# Editing a minibinder against a MerR family regulator

The target was a MerR family transcriptional regulator from Desulfovibrionaceae.

Target sequence: MEPKTYKIGEAARLAGVKPFVLRFWESEFPQLTPTRTPNGQRLYTDDHVRLIARIKTLLHEEGLTIDGARRRLDEQAADTGLLRHIHAELTAIRDILDRPPRDPDPLRPSAKGPLP

Starting binder: QSELERFLARMSMDELRREMTQAMPRIAELVEDDDDEDDDEATAKAFAVDPRYAAMWRVYLARKAQ

Predicted complex (target, then binder):
Amino acid sequence: MEPKTYKIGEAARLAGVKPFVLRFWESEFPQLTPTRTPNGQRLYTDDHVRLIARIKTLLHEEGLTIDGARRRLDEQAADTGLLRHIHAELTAIRDILDRPPRDPDPLRPSAKGPLP
Amino acid sequence: QSELERFLARMSMDELRREMTQAMPRIAELVEDDDDEDDDEATAKAFAVDPRYAAMWRVYLARKAQ
Repeated sequence: MEPKTYKIGEAARLAGVKPFVLRFWESEFPQLTPTRTPNGQRLYTDDHVRLIARIKTLLHEEGLTIDGARRRLDEQAADTGLLRHIHAELTAIRDILDRPPRDPDPLRPSAKGPLP
Repeated sequence: QSELERFLARMSMDELRREMTQAMPRIAELVEDDDDEDDDEATAKAFAVDPRYAAMWRVYLARKAQ
């Protein structure tokens, strides 16, 4: 299943910017690098469109410099990596708790540890 | 143009980024939307509308290439 992609003109319109802005932002934000068709045409994903909109917010609404916006995005990437790891651990715990019991064993009534 | 580029070359990279970002809204008001254009066509339209932005872009690219 292929993700939906957009040419530069459509991606820019969806994110509320002009295409010449994306060319400049591509050189300043490496995460915004599009894929290319065999004909060399730039293709943007939904993730790219969301990133463009976030960059617009950081620069226009929050008033950050490009360097400040880059730092904010790097912080968010680090936080997402940590959250992904935590989510995987919670999912594994959930799968254990949702297993039907093979033997009814009253000696293990709770796996939850209360916190203060 | 060469005098403008000499002036721009004295800016820090952060100052140049800021100047280019500040020029974008005025340029955006003057360029037409075209869902089918490629990025080279979009850049050429921006340069035609604002030759000072073209000078900024040339200095910016020269410094990025170093």

All structures and binding outcomes here were computed, not measured.

## Trial 1: R to N at position 17

The binder's R17, in helix 2, formed a salt bridge with target E28, touched I66 and lay near the like-charged R70. Relative to the starting baseline, asparagine was predicted to disfavor complex formation and was dropped. No reliable pose emerged, but the short, neutral side chain presumably could not replace the salt bridge.

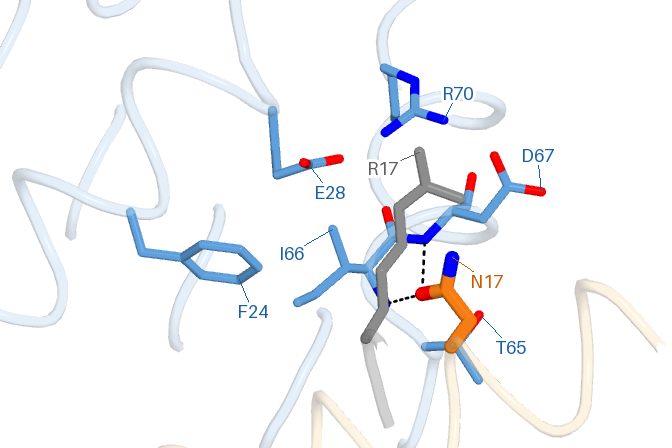
R to N at position 17, with the old side chain gray, the new one orange, and target residues including E28, I66 and R70 blue. The close-ups each come from a single predicted structure, whose polar contacts are dashed; the text counts only contacts that most of the models share.

## Trial 2: D to Q at position 40

The binder's D40, in helix 3, had no stable target contact. The predicted outcome of glutamine was essentially no change, so the baseline stayed. Q40 found no lasting partner either, suggesting that this charge mattered little in this design.

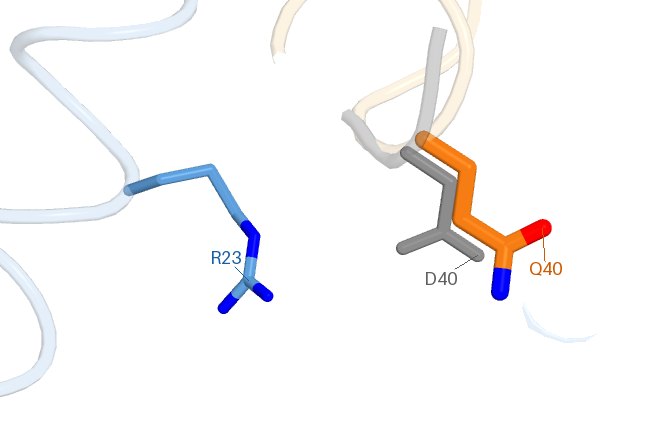
D to Q at position 40, with target R23.

## Trial 3: D to E at position 40

Glutamate lengthened the same unengaged side chain while keeping its charge. Modelled association seemed to hold, and D40 stayed. E40 also made no consistent contact. Elsewhere, binder Y60 lost its hydrogen bond to target S27 at no apparent cost.

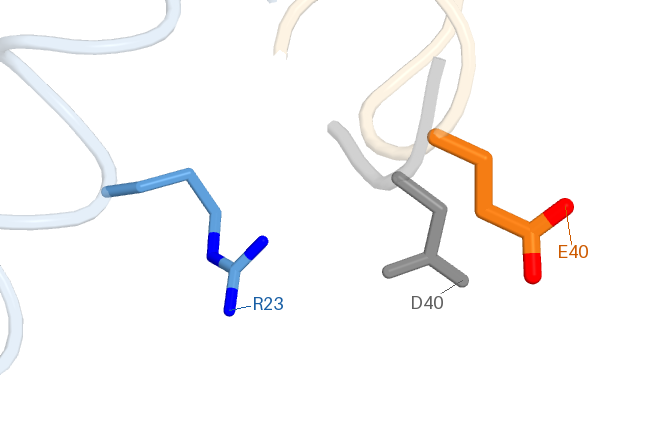
D to E at position 40, with target R23.

## Trial 4: M to Q at position 24

In helix 2, binder M24 rested against target F20, V21 and F24. The predicted binding outlook with glutamine was positive, and this became the baseline. Q24 kept F20 and V21 but left F24. A polar tip may suit the edge of this hydrophobic patch, though the contacts alone did not explain the gain.

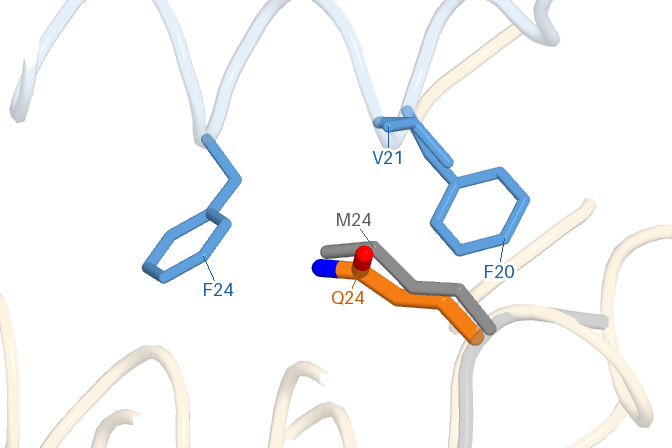
M to Q at position 24, with target F20, V21 and F24.

## Trial 5: D to W at position 35

The binder's loop residue D35 formed a salt bridge with target R13 and touched the like-charged E10. With tryptophan in place, predicted binding was about the same, and D35 stayed. W35 lay against R13, so losing both an attraction and a repulsion may have evened out.

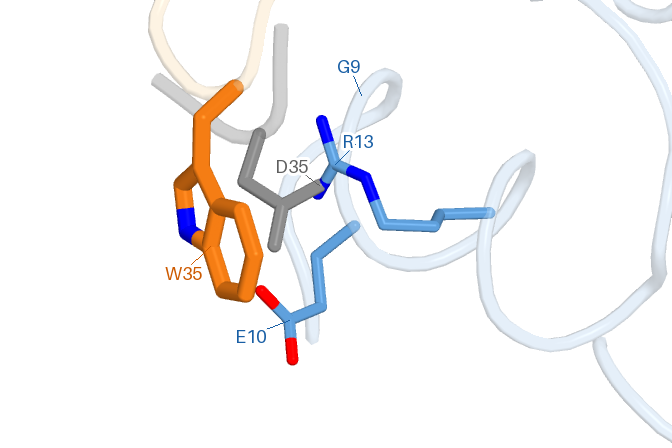
D to W at position 35, with target E10 and R13.

## Trial 6: R to K at position 17

Binder R17 still paired with target E28, close to R70. Relative to the baseline, lysine seemed to leave modelled complex formation unaffected and was not adopted. K17 kept the E28 salt bridge, added another to D67 and touched F24. A long, positive side chain was apparently sufficient.

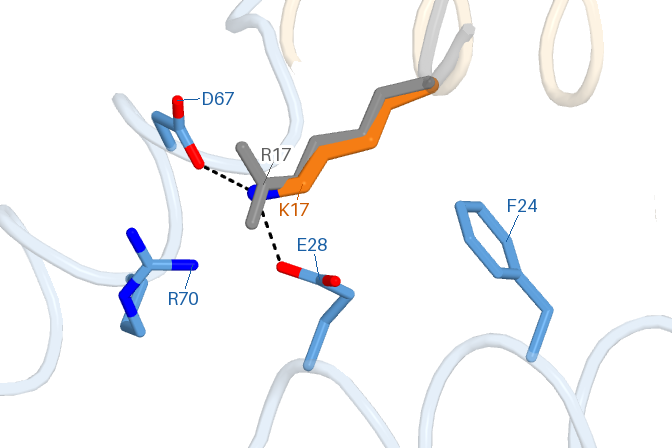
R to K at position 17, with target F24, E28, D67 and R70.

## Trial 7: A to F at position 42

The binder's A42, in helix 3, sat against target P19. The computed outcome of phenylalanine was a large loss of engagement, so alanine stayed. The binder could not be placed with confidence, plausibly because the ring did not fit where a methyl group had.

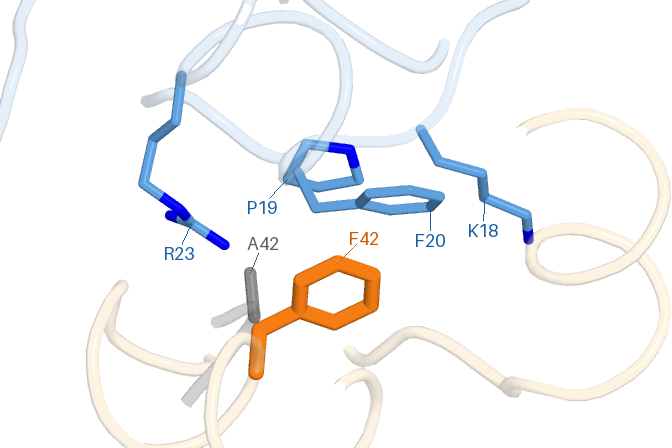
A to F at position 42, with target P19 and F20.

## Trial 8: Y to K at position 60

In helix 4, binder Y60 lay against target F24, S27 and E28, hydrogen bonding to S27 and E28. With lysine, predicted association deteriorated sharply, and tyrosine stayed. There was no trustworthy pose, but a possible charge pair with E28 seemed a poor substitute for the ring and its hydroxyl.

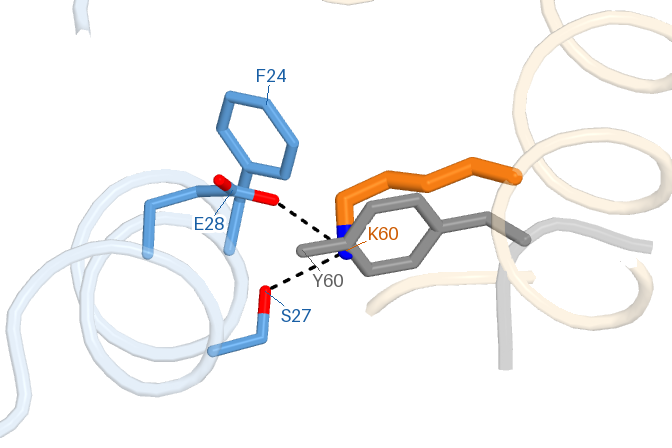
Y to K at position 60, with target F24, S27 and E28.

## Trial 9: Q to I at position 24

Binder Q24 touched target F20 and V21. The computed binding outlook with isoleucine was strongly negative, so glutamine stayed. No convincing bound arrangement appeared. Isoleucine lacks a polar tip and branches near the backbone, and either feature may have hurt.

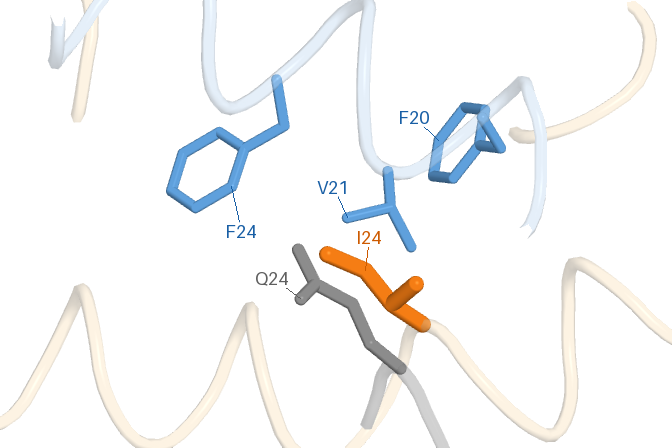
Q to I at position 24, with target F20, V21 and F24.

## Trial 10: A to S at position 28

The binder's A28, in helix 2, contacted target K18 and F20. With serine in place, the design was predicted to bind better and became the baseline. S28 touched only K18, while binder Q24 gained a hydrogen bond to target H60. The benefit may therefore have been indirect, through a small shift in how the helix sat.

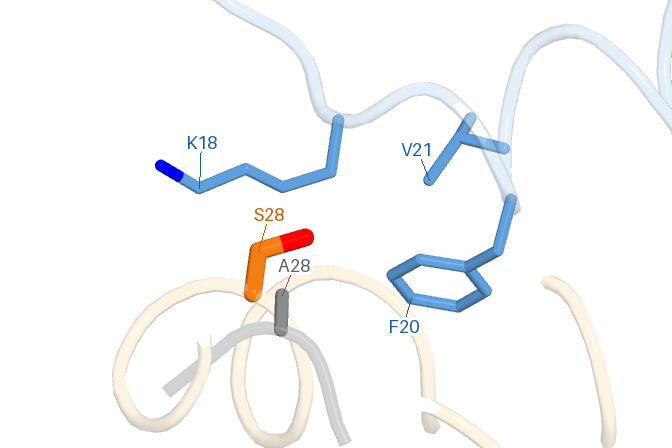
A to S at position 28, with target K18, F20 and V21.

## Trial 11: T to V at position 21

Binder T21, also in helix 2, leaned on target L59. Relative to the baseline, valine was predicted to disfavor complex formation and was dropped. V21 touched both L59 and I66, and binder Q24 gained a hydrogen bond to target W25. These added contacts did not explain the loss.

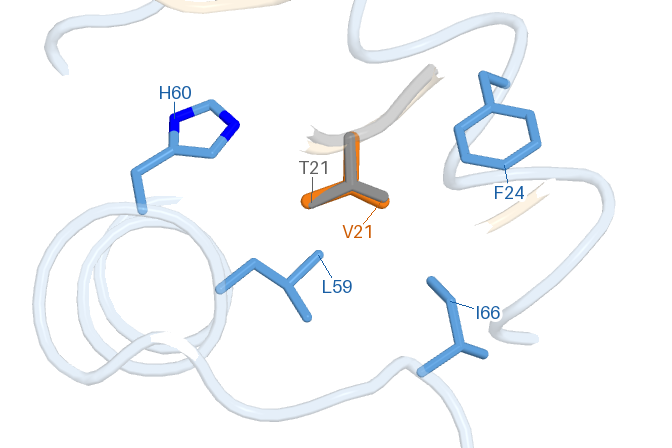
T to V at position 21, with target L59 and I66.

## Trial 12: Q to M at position 24

Binder Q24 now touched target F20 and V21 and hydrogen bonded to H60. The predicted outcome of restoring methionine was a large loss, so glutamine stayed. M24 regained target F24 but lacked the H60 bond. Together with the isoleucine result, this suggested that a polar amide was worth more here than hydrophobic surface.

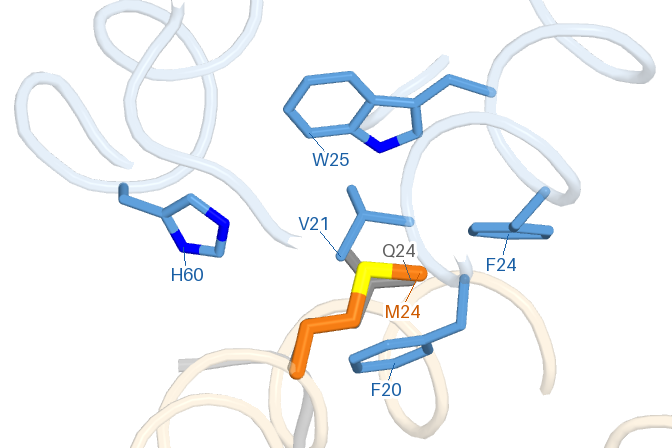
Q to M at position 24, with target F20, V21, F24 and H60.

## Trial 13: D to A at position 39

In helix 3, binder D39 touched target I8 and formed a salt bridge with R42. With alanine, modelled association improved, giving a new baseline. A39 nestled against target R23 and R42, binder D40 formed a salt bridge with R23, and binder V31 packed against target K18 and F20. The smaller side chain may have let its neighbors settle more favorably.

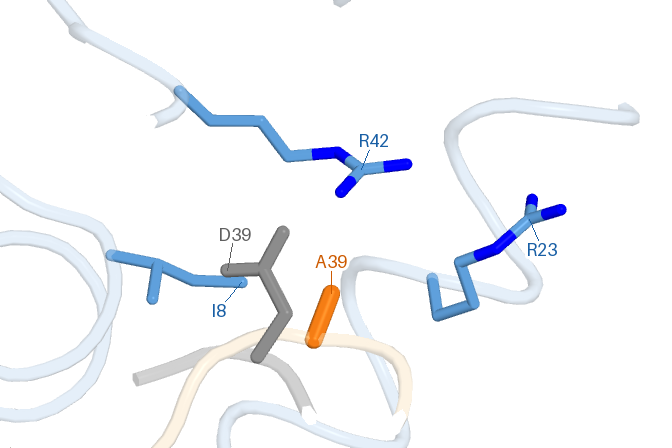
D to A at position 39, with target I8, R23 and R42.

## Trial 14: P to I at position 25

The binder's P25, in helix 2, rested on target H60. The predicted binding outlook with isoleucine was neutral, and proline stayed. I25 kept that contact. Among other shifts, binder Q24 lost its H60 hydrogen bond while binder V31 gained a backbone hydrogen bond to target K18, so the changes may have balanced.

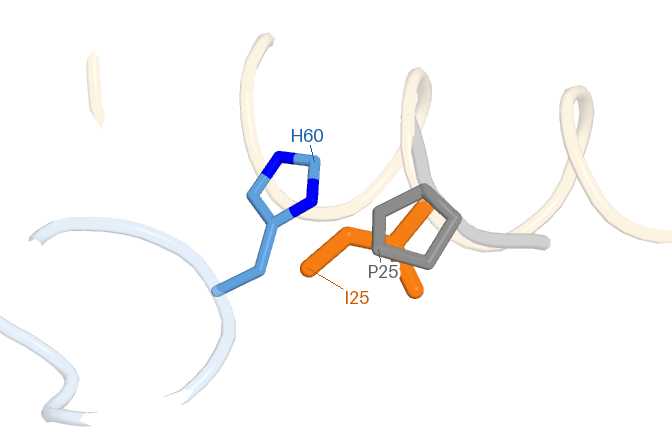
P to I at position 25, with target H60.

## Trial 15: D to P at position 14

Binder D14, in helix 2, sat near the like-charged target D67. With proline in place, the design was expected to bind about equally well, and the baseline stood. P14 had no persistent contact, which suggested that any repulsion it removed had been minor.

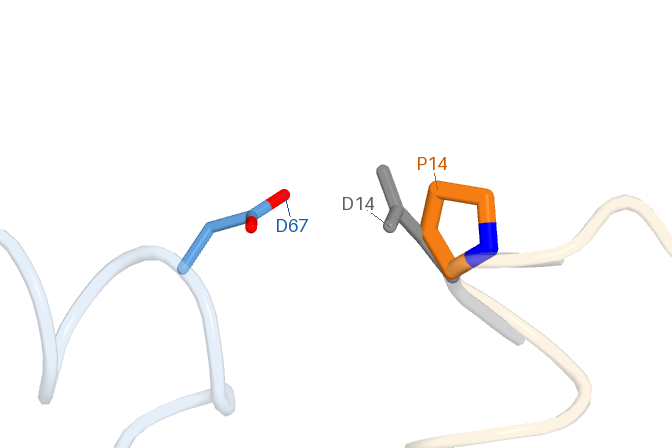
D to P at position 14, with target D67.

## Trial 16: R to W at position 17

Binder R17 paired with target E28 and touched I66. Relative to the baseline, tryptophan was predicted to strongly disfavor complex formation and was dropped. W17 spread across target F24, E28, F29, L59 and I66 but made no salt bridge. Since lysine was tolerated and asparagine was not, positive charge probably mattered more than extra packing.

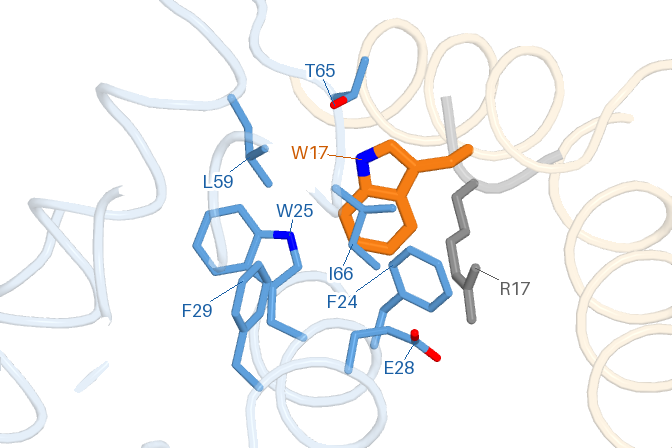
R to W at position 17, with target F24, E28, F29, L59 and I66.

## The final design and what the target wants

The best design carried three replacements: M to Q at position 24, A to S at position 28 and D to A at position 39. Its predicted binding was far better than the starting binder's, with a confidently modelled interface.

Final binder: QSELERFLARMSMDELRREMTQAQPRISELVEDDDDEDADEATAKAFAVDPRYAAMWRVYLARKAQ

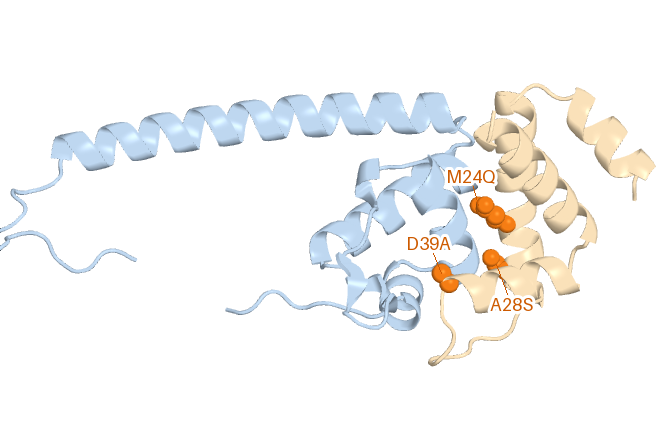
The final complex, with the target pale blue, the binder pale orange and the replaced side chains as orange spheres.

In the final model, binder Q24, I27, V31, A42, A46 and Y53 surrounded target F20, while binder M20, W57 and Y60 covered F24. Salt bridges joined binder R17 and K64 to target E28, and binder D33, D35 and D40 to target K18, R13 and R23, respectively. Many of these positions were never varied, so their roles rest on the structure alone.

The predictions favor a binder with a long, positive side chain at 17, threonine over valine at 21, glutamine at 24, serine at 28, small alanines at 39 and 42, and tyrosine at 60. Positions 14, 25 and 35 tolerated the replacements tried, as did 40 before its salt bridge appeared. The predictions argue against neutral residues at 17, hydrophobic ones at 24, bulk at 42 and trading the ring at 60 for lysine. Extra hydrophobic contact was a poor guide on its own: at 17, 21 and 24, it came with worse predicted binding.